Editing a minibinder against a phage integrase domain

The target is the N-terminal SAM-like domain of a phage integrase from Bacillaceae.

Target sequence: MTQKYWESTREDIPILTRKVMNEYLLSLKLTNKAEATITKYRWILERFFSECLVSLDELTSEDVLTWLNKFSAGKNTKTLNLFLSTLSSFFQFCLEEEYLENMVMKTRWRLKIPQGLPNYLNEQEYAQVKLAAEKLPLRDRALILFLFSSGCRRAEVAKLCIENVNLDRRTAEILGKGNKYRQTHFSVECALVLKEYLLTRTYEKRFFIYE

Starting binder sequence: SEEEERKKELQDRALAAMFEAGEELMDEEDFFDFKVILLELVEEGMSIELLEELIELFENGSEEAKREIAQAIADGDYDPEDLQELVEEVLAEQ

Computed backbone of the complex, before any changes:
């Protein structure tokens, strides 16, 4: 007998809360979310509502924050962000369906990804690198500016894919030592040169194409 | 399609083997993290090759190798491509 992955049967969750959870999970199913996605959301909601014992109609942002502070001890960032994302989605559904009068999640509770330009060179040294790079082909200029603006190693950039770069936010997800991703930032000038480079080359998964 | 059905079958088999092993290999808190992060990795996209390697590792691998990969997933440090590289390294060392 196959259990419905879009339905919680947890008896330690108050029945009215569980009904609202199941309406939410069904709405995900009806909009064609994948089974793995819905199952993940169900487990996260089950964990939250089995531990935060305030009824949904009385729940406040202080109640959620109190639970988050306790839950977060010893949890990795990915788990915490999955919880914040899932809880925000569920509480938005509750607000739209009028099960809640006010949003109980705050955007600022998400873990902040570091913002800023990595700078290994002083201002004068960086200006000299930029001037030298202007004489190079566009691909090489883009590569050099990215290396110096982001602080990445050449080997890391060789593996960089288009999907890893957000030109509007000027961020890149870089696979570093120990097979760990980190986010890095790059300058406005670098972003403009990267955009120009992409317009001049054929489509490839890798950001920088070797010729 | 037939390829999509094949991938779904591999996903189901990999998840079954990994959840069974992970429950024995980890405490309750790490296992919870393992489960939700593994489903996020599936959502991010796992190649057929990675799924086959995970099946091989979790059905046939040493307890030490399974524990290493399960803990790496529970720690949340890897996307699917990084996980594939780690799994291949671990499989090569067995």
């Amino acid at each position: 007998m196959t259990q419905k992955y879009w339905e919680s049967t947890r008896e330690d969750i108050p029945i009215l809360t569980r009904k609202v959870m199941n309406e939410y999970l069904l709405s995900l199913k009806l909009t064609n979310k994948a089974e793995a996605t819905i199952t993940k959301y169900r487990w996260i909601l089950e964990r939250f509502f089995s531990e935060c014992l305030v009824s949904l109609d009385e729940l406040t942002s202080e109640d959620v924050l109190t639970w988050l502070n306790k839950f977060s001890a010893g949890k990795n960032t990915k788990t915490l962000n999955l919880f914040l994302s899932t809880l925000s989605s569920f509480f938005q559904f509750c607000l739209e369906e009028e099960y809640l009068e006010n949003m109980v999640m705050k955007t600022r509770w998400r873990l902040k990804i570091p913002q800023g330009l990595p700078n290994y060179l002083n201002e004068q040294e960086y200006a000299q690198v930029k001037l030298a790079a202007e004489k190079l082909p566009l691909r090489d200029r883009a590569l050099i500016l990215f290396l110096f603006s982001s602080g990445c190693r050449r080997a890391e950039v060789a593996k960089l894919c288009i999907e890893n770069v957000n030109l509007d936010r000027r961020t890149a997800e870089i696979l570093g030592k120990g097979n760990k991703y980190r986010q890095t930032h790059f300058s406005v000038e670098c972003a403009l040169v990267l955009k120009e480079y992409l317009l001049t080359r054929t489509y490839e998964k890798r950001f920088f194409i070797y010729e | 399609s037939e390829e999509e059905e094949r991938k779904k079958e591999l996903q189901d088999r990999a998840l079954a083997a990994m959840f069974e092993a992970g429950e024995e290999l980890m405490d309750e808190e790490d296992f919870f993290d393992f489960k939700v992060i593994l489903l996020e990795l599936v959502e991010e996209g796992m190649s057929i090759e990675l799924l086959e390697e995970l099946i091989e590792l979790f059905e046939n691998g040493s307890e030490e190798a399974k524990r290493e990969i399960a803990q790496a997933i529970a720690d949340g440090d890897y996307d699917p491509e990084d996980l594939q590289e780690l799994v291949e390294e671990v499989l090569a060392e067995q």

Every structure here, and every judgment of how an edit affects binding, is computed rather than measured.

The starting binder is the first reference for comparison. Applied to it, E40S is predicted to be roughly neutral for binding. Binder Glu40 forms a salt bridge with target Lys40 and rests against target Lys78 and Leu82. Serine gives up the bridge but hydrogen-bonds to Lys78 and still touches Leu82, so the charge here appears dispensable. The reference stays as it is.

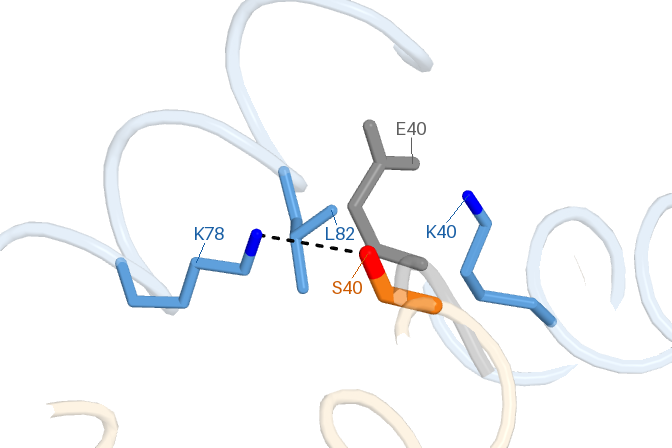
E40S beside target Lys40, Lys78 and Leu82, with the old side chain in gray, the new one in orange and target residues in blue. Each close-up shows one of several predicted models, with close polar atoms joined by dashes; the text goes by what most predictions agree on, which may be fewer bonds.

K35M seems to diminish predicted affinity. Binder Lys35 lies against target Trp43, and methionine does too, so the contacts do not explain the loss. One possibility is that the aromatic ring prefers a positively charged neighbor.

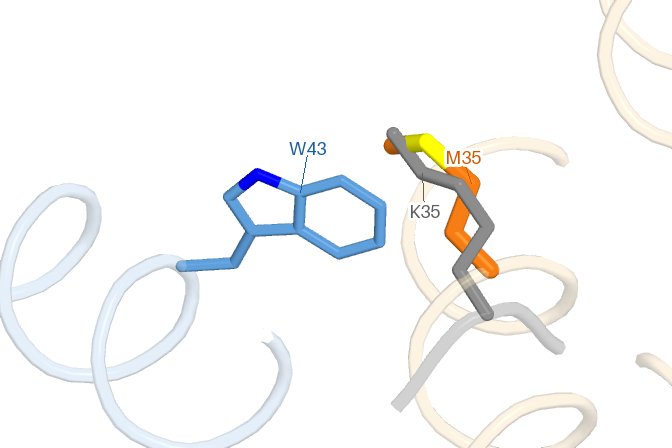
K35M next to target Trp43.

The design combining F34M, I37L and L39M gives a predicted loss of affinity. Binder position 34 makes no lasting contact, Leu37 still meets target Lys78, and Met39 adds target Ala36 to its neighbors. However, the binder shifts, and its Asp33 and Glu40 lose their packing against the target. No single edit can be blamed.

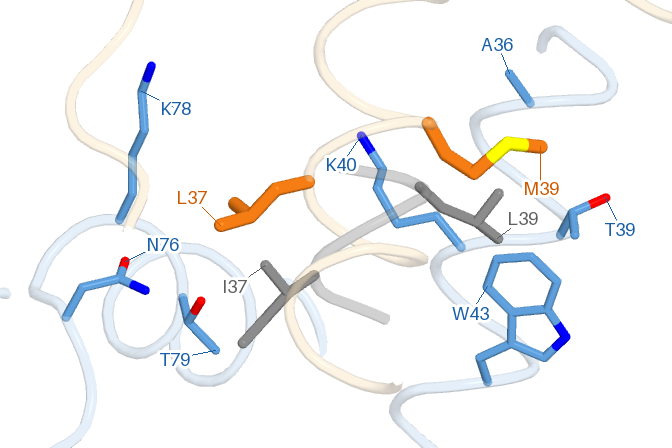
L39M and I37L among target Ala36, Thr39, Lys40, Trp43 and Lys78.

Design I37D behaves in the model as a severely compromised binder. Binder Ile37 sits against target Lys78, whereas aspartate leaves the complex with no reliable arrangement. An acid beside a lysine may look attractive, but much of a lysine side chain is hydrocarbon, which a short, charged residue probably covers poorly.

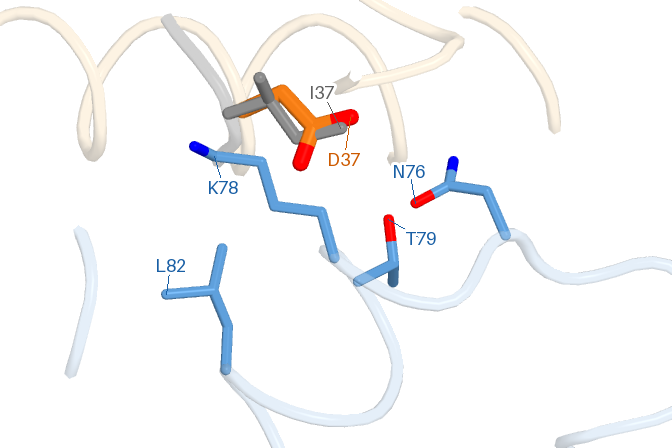
I37D overlaid on the reference pose, near target Lys78, Thr79 and Leu82.

Together, I37S, E43L and D75N seem to hurt predicted binding badly, and the binder cannot be placed with confidence. In the reference, binder Glu43 hydrogen-bonds to target Thr37 and pairs with target Lys40, and leucine can do neither. Serine also offers target Lys78 less surface than isoleucine, while binder Asp75 only grazes target Asn76. Either of the first two edits could plausibly account for the result.

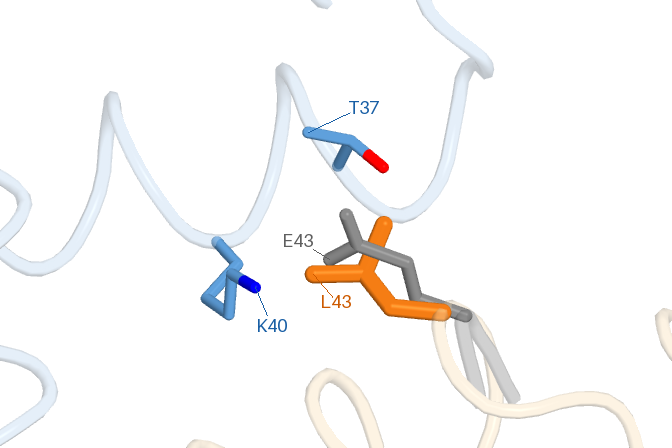
E43L overlaid on the reference pose, near target Thr37 and Lys40.

Introducing I37W, E44Q and D79H is expected to lower binding. Binder Trp37 reaches beyond target Lys78 to Thr79 and Leu82, and hydrogen-bonds to that threonine. Meanwhile binder Gln44 loses the salt bridge to target Lys78, and the pose shifts, separating binder Lys8 from target Glu35. Binder position 79 has no stable contact either way. Richer contacts at one position need not improve the whole interface.

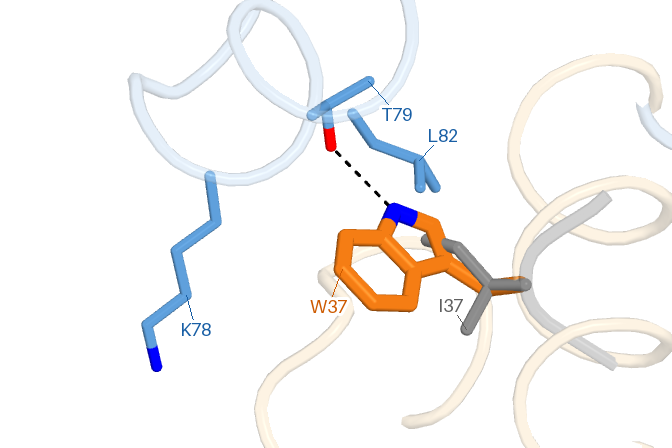
I37W with target Lys78, Thr79 and Leu82, the old binder overlaid on the new pose.

Applied alone, E43H is predicted to be highly detrimental to binding. No dependable complex emerges. Histidine is largely uncharged at neutral pH and cannot reproduce the salt bridge to target Lys40, and its ring may also miss target Thr37. This isolated edit suggests that binder Glu43 is an anchor.

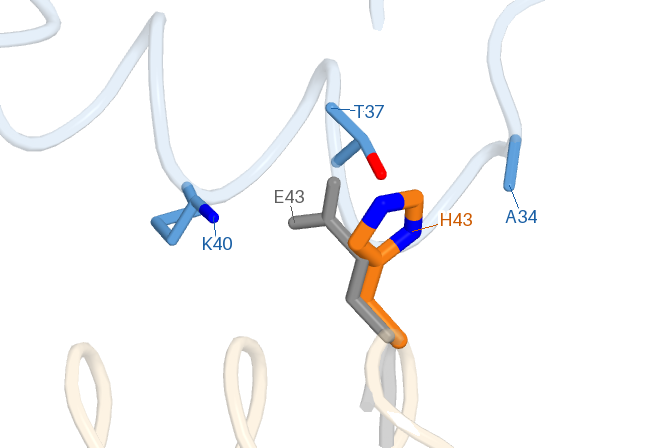
E43H overlaid on the reference pose, near target Ala34, Thr37 and Lys40.

D33R seems to diminish computed affinity sharply. Binder Asp33 pairs with target Lys75 and touches target Thr79, but with arginine the docking becomes uncertain. The likely reason is that a long, positive side chain now faces a lysine where a short acid used to fit.

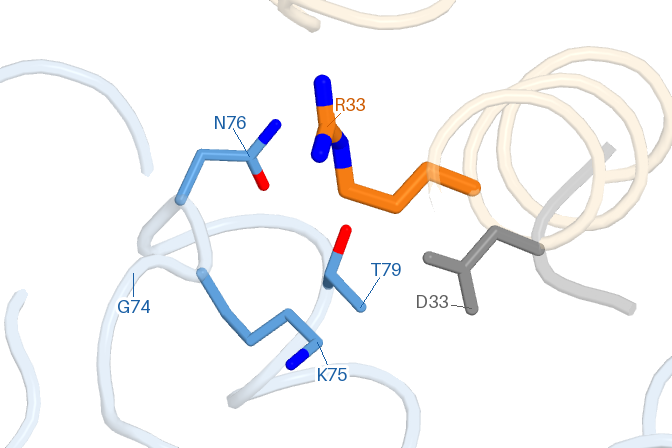
D33R beside target Lys75, Asn76 and Thr79.

The design with E9A, A16E and V36I gives a predicted gain in affinity. Binder Val36 touches only target Trp43, while isoleucine, one carbon larger, also reaches target Ile44, Leu82 and Phe83. Binder positions 9 and 16 make no lasting contact before or after. Better filling of this hydrophobic patch is the natural inference, though V36I is not tested alone. All three edits enter the new reference.

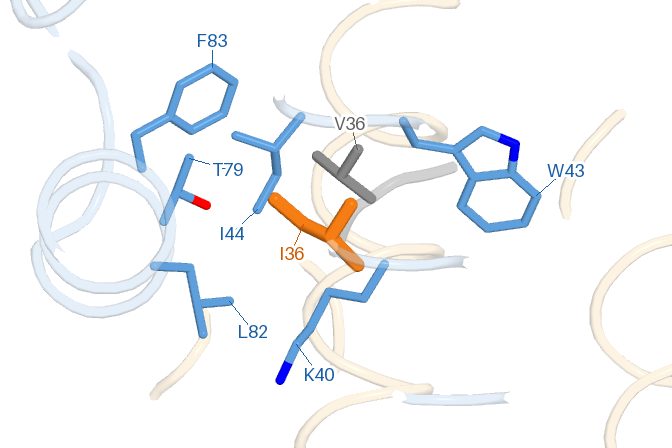
V36I among target Trp43, Ile44, Leu82 and Phe83.

With F32R, I37T and L39F, the design is modelled as a much poorer binder, with no trustworthy placement. In the reference, binder Phe32 lies against target Trp43, Arg47 and Phe83, Ile37 against target Lys78, and Leu39 against target Ala36, Thr39, Lys40 and Trp43. The new arginine may repel Arg47, threonine offers less nonpolar surface, and phenylalanine may crowd its site. These effects cannot be separated.

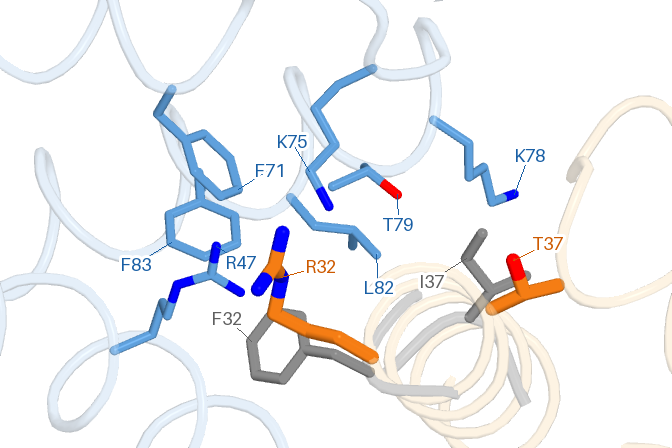
F32R and I37T overlaid on the reference pose, near target Arg47, Lys78 and Phe83.

The F19R, K35R and E43T edits seem to hurt predicted binding severely, leaving the binding mode unresolved. Binder Phe19 and Lys35 both border target Trp43 in the reference, and their replacements may disturb that packing. Threonine also lacks the charge that binder Glu43 presents to target Lys40, which fits the earlier losses at that position.

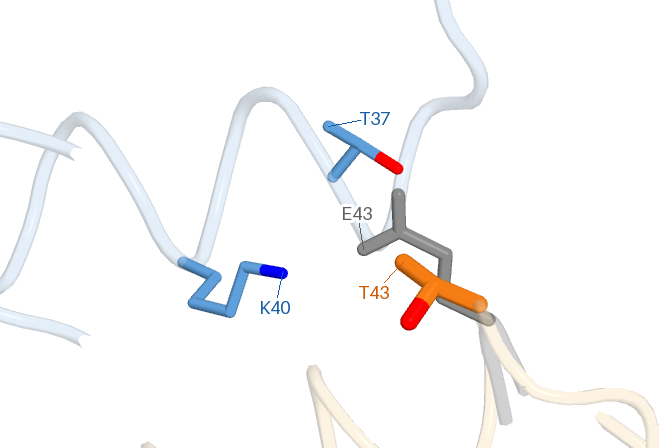
E43T overlaid on the reference pose, near target Thr37 and Lys40.

Introducing E29D is expected to lower binding greatly. Binder Asp29 keeps the salt bridges that glutamate makes with target Arg47 and Lys75. Elsewhere, though, binder Asp33 loses a hydrogen bond to target Thr79, and binder Asp77 loses a salt bridge to target Arg153. Perhaps the shorter acid reaches its partners only by straining the rest of the interface, so conserving charge is not enough.

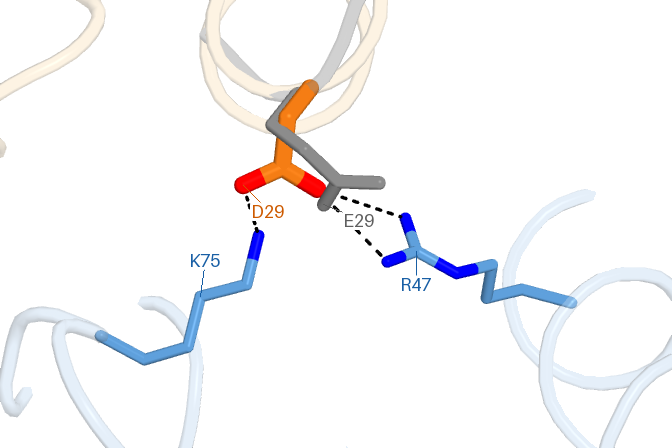
E29D with target Arg47 and Lys75, the old binder overlaid on the new pose.

Applied together, I37H, E40S and D82E are predicted to benefit binding. Binder His37 keeps the contact with target Lys78 and adds a hydrogen bond to target Thr79. Binder Ser40 replaces the salt bridge to target Lys40 with a hydrogen bond, and binder position 82 makes no stable contact. The gain comes despite a lost bridge between binder Glu44 and target Lys78, and less aromatic contact for binder Ile36. Since E40S alone was about neutral earlier, histidine is the likeliest contributor, but this is unproven. The design becomes the reference, with all three edits.

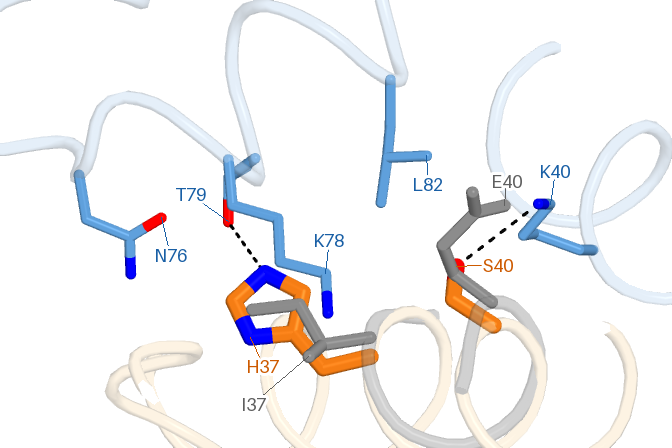
I37H and E40S among target Lys40, Lys78, Thr79 and Leu82.

The design carrying K35L, H37Y and V42G behaves computationally as a far weaker binder, and no convincing complex forms. Leucine removes the charge beside target Trp43, and tyrosine may be too long to keep the bond to target Thr79. Glycine deletes the side chain that meets target Ala36 and tends to destabilize helices. Any of these could contribute.

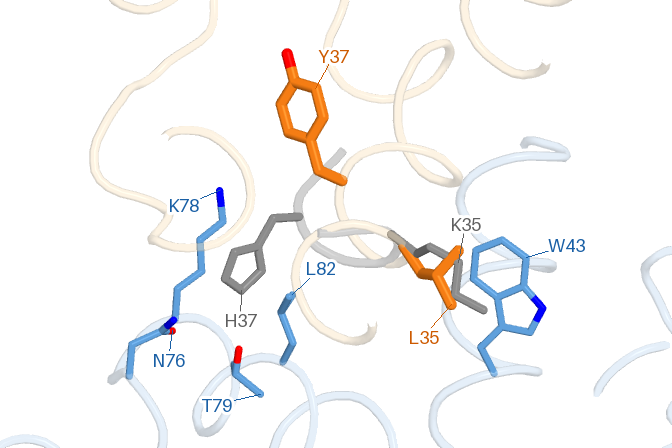
H37Y and K35L overlaid on the reference pose, near target Trp43, Lys78 and Thr79.

The L39M edit seems to help predicted binding, and it is carried into the reference. Like leucine, binder Met39 contacts target Ala36, Lys40 and Trp43, though it no longer touches target Thr39. The contacts offer no clear explanation, but a flexible, unbranched chain may fit more comfortably. The same edit appeared earlier in a losing combination, so a group's outcome need not apply to each member.

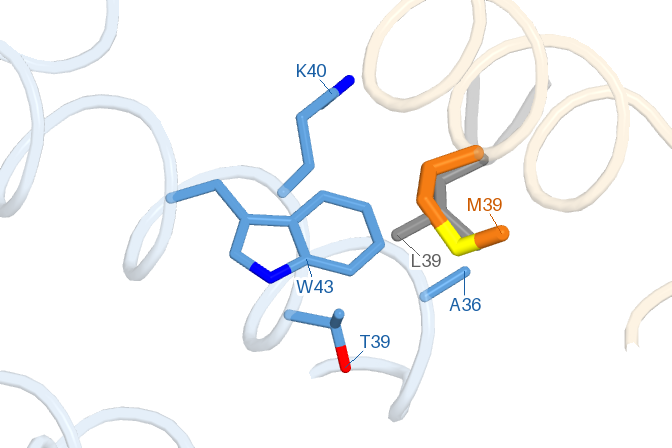
L39M among target Ala36, Thr39, Lys40 and Trp43.

Introducing H37L is expected to lower binding steeply. Leucine still rests on target Lys78 but cannot hydrogen-bond to target Thr79. Binder Asp33 loses its own bond to that threonine, and the packing of binder Ile36 and Met39 changes. This suggests that histidine supports a small polar network that nonpolar contact cannot replace in this reference.

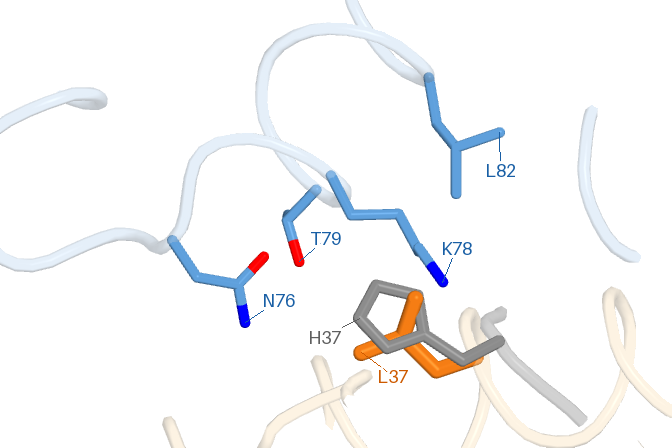
H37L beside target Asn76, Lys78, Thr79 and Leu82.

Applied as a set, K35F, E43Y and D77I are predicted to be very damaging to binding. The binder finds no well-defined position. Its Asp77 has no persistent contact in the reference, but the other edits remove the charge beside target Trp43 and the acid facing target Thr37 and Lys40. Both positions have already proved sensitive to single edits.

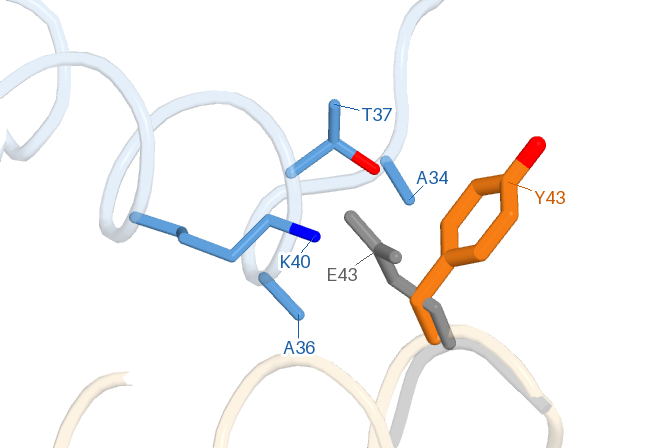
E43Y overlaid on the reference pose, near target Ala36, Thr37 and Lys40.

H37D seems to diminish modelled affinity greatly. Aspartate loses histidine's contact with target Lys78 and only brushes target Thr79. The hydrogen bonds from binder Asp33 to target Thr79 and from the binder's Ala74 backbone to target Asn76 also disappear. As with I37D, a short acid seems unable to provide the packing this site needs.

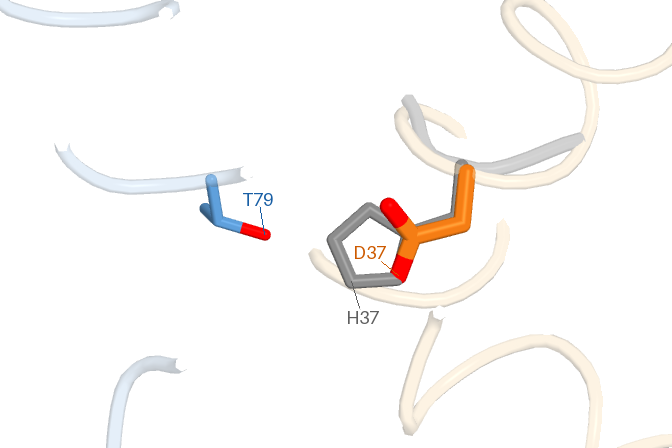
H37D with target Thr79, the old binder overlaid on the new pose.

The best design overall is therefore the reference that took up L39M. It carries E9A, A16E, V36I, I37H, L39M, E40S and D82E, has a confidently modelled interface, and is predicted to bind far better than the start.

Final binder sequence: SEEEERKKALQDRALEAMFEAGEELMDEEDFFDFKIHLMSLVEEGMSIELLEELIELFENGSEEAKREIAQAIADGDYDPEELQELVEEVLAEQ

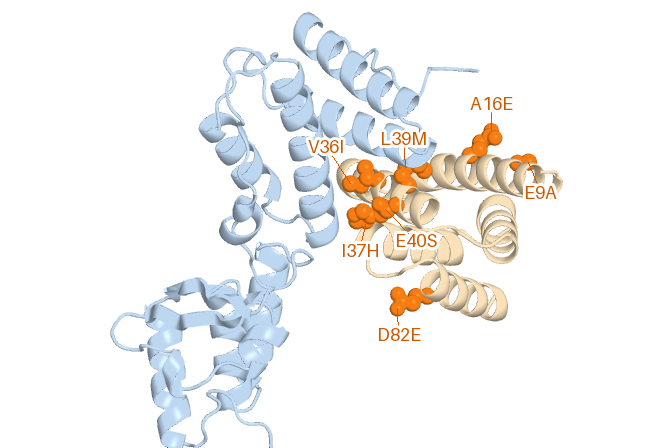
The final complex, with the target in pale blue, the binder in pale orange and side chains that differ from the start as orange spheres.

The predictions favor a binder whose second helix covers the hydrophobic patch around target Trp43 and places polar partners along its edges. On the binder, the core is aromatic Phe32 with nonpolar Ile36 and Met39, while Phe19 and Lys35 flank the target tryptophan and Val42 covers target Ala36. Around this core, the predictions favor a full-length glutamate at binder position 29 for target Arg47 and Lys75, aspartate at 33 for target Thr79, and glutamate at 43 for target Thr37 and Lys40. Binder position 37 does best with histidine, which combines packing and hydrogen bonding in a modest size, and position 40 tolerates a small serine.

The predictions disfavor shortening binder Glu29, reversing the charge of Asp33, replacing Glu43 or Lys35, and putting aspartate at 37. Designs with larger rings at 37 or 39 also fare poorly, although those edits appear only alongside others.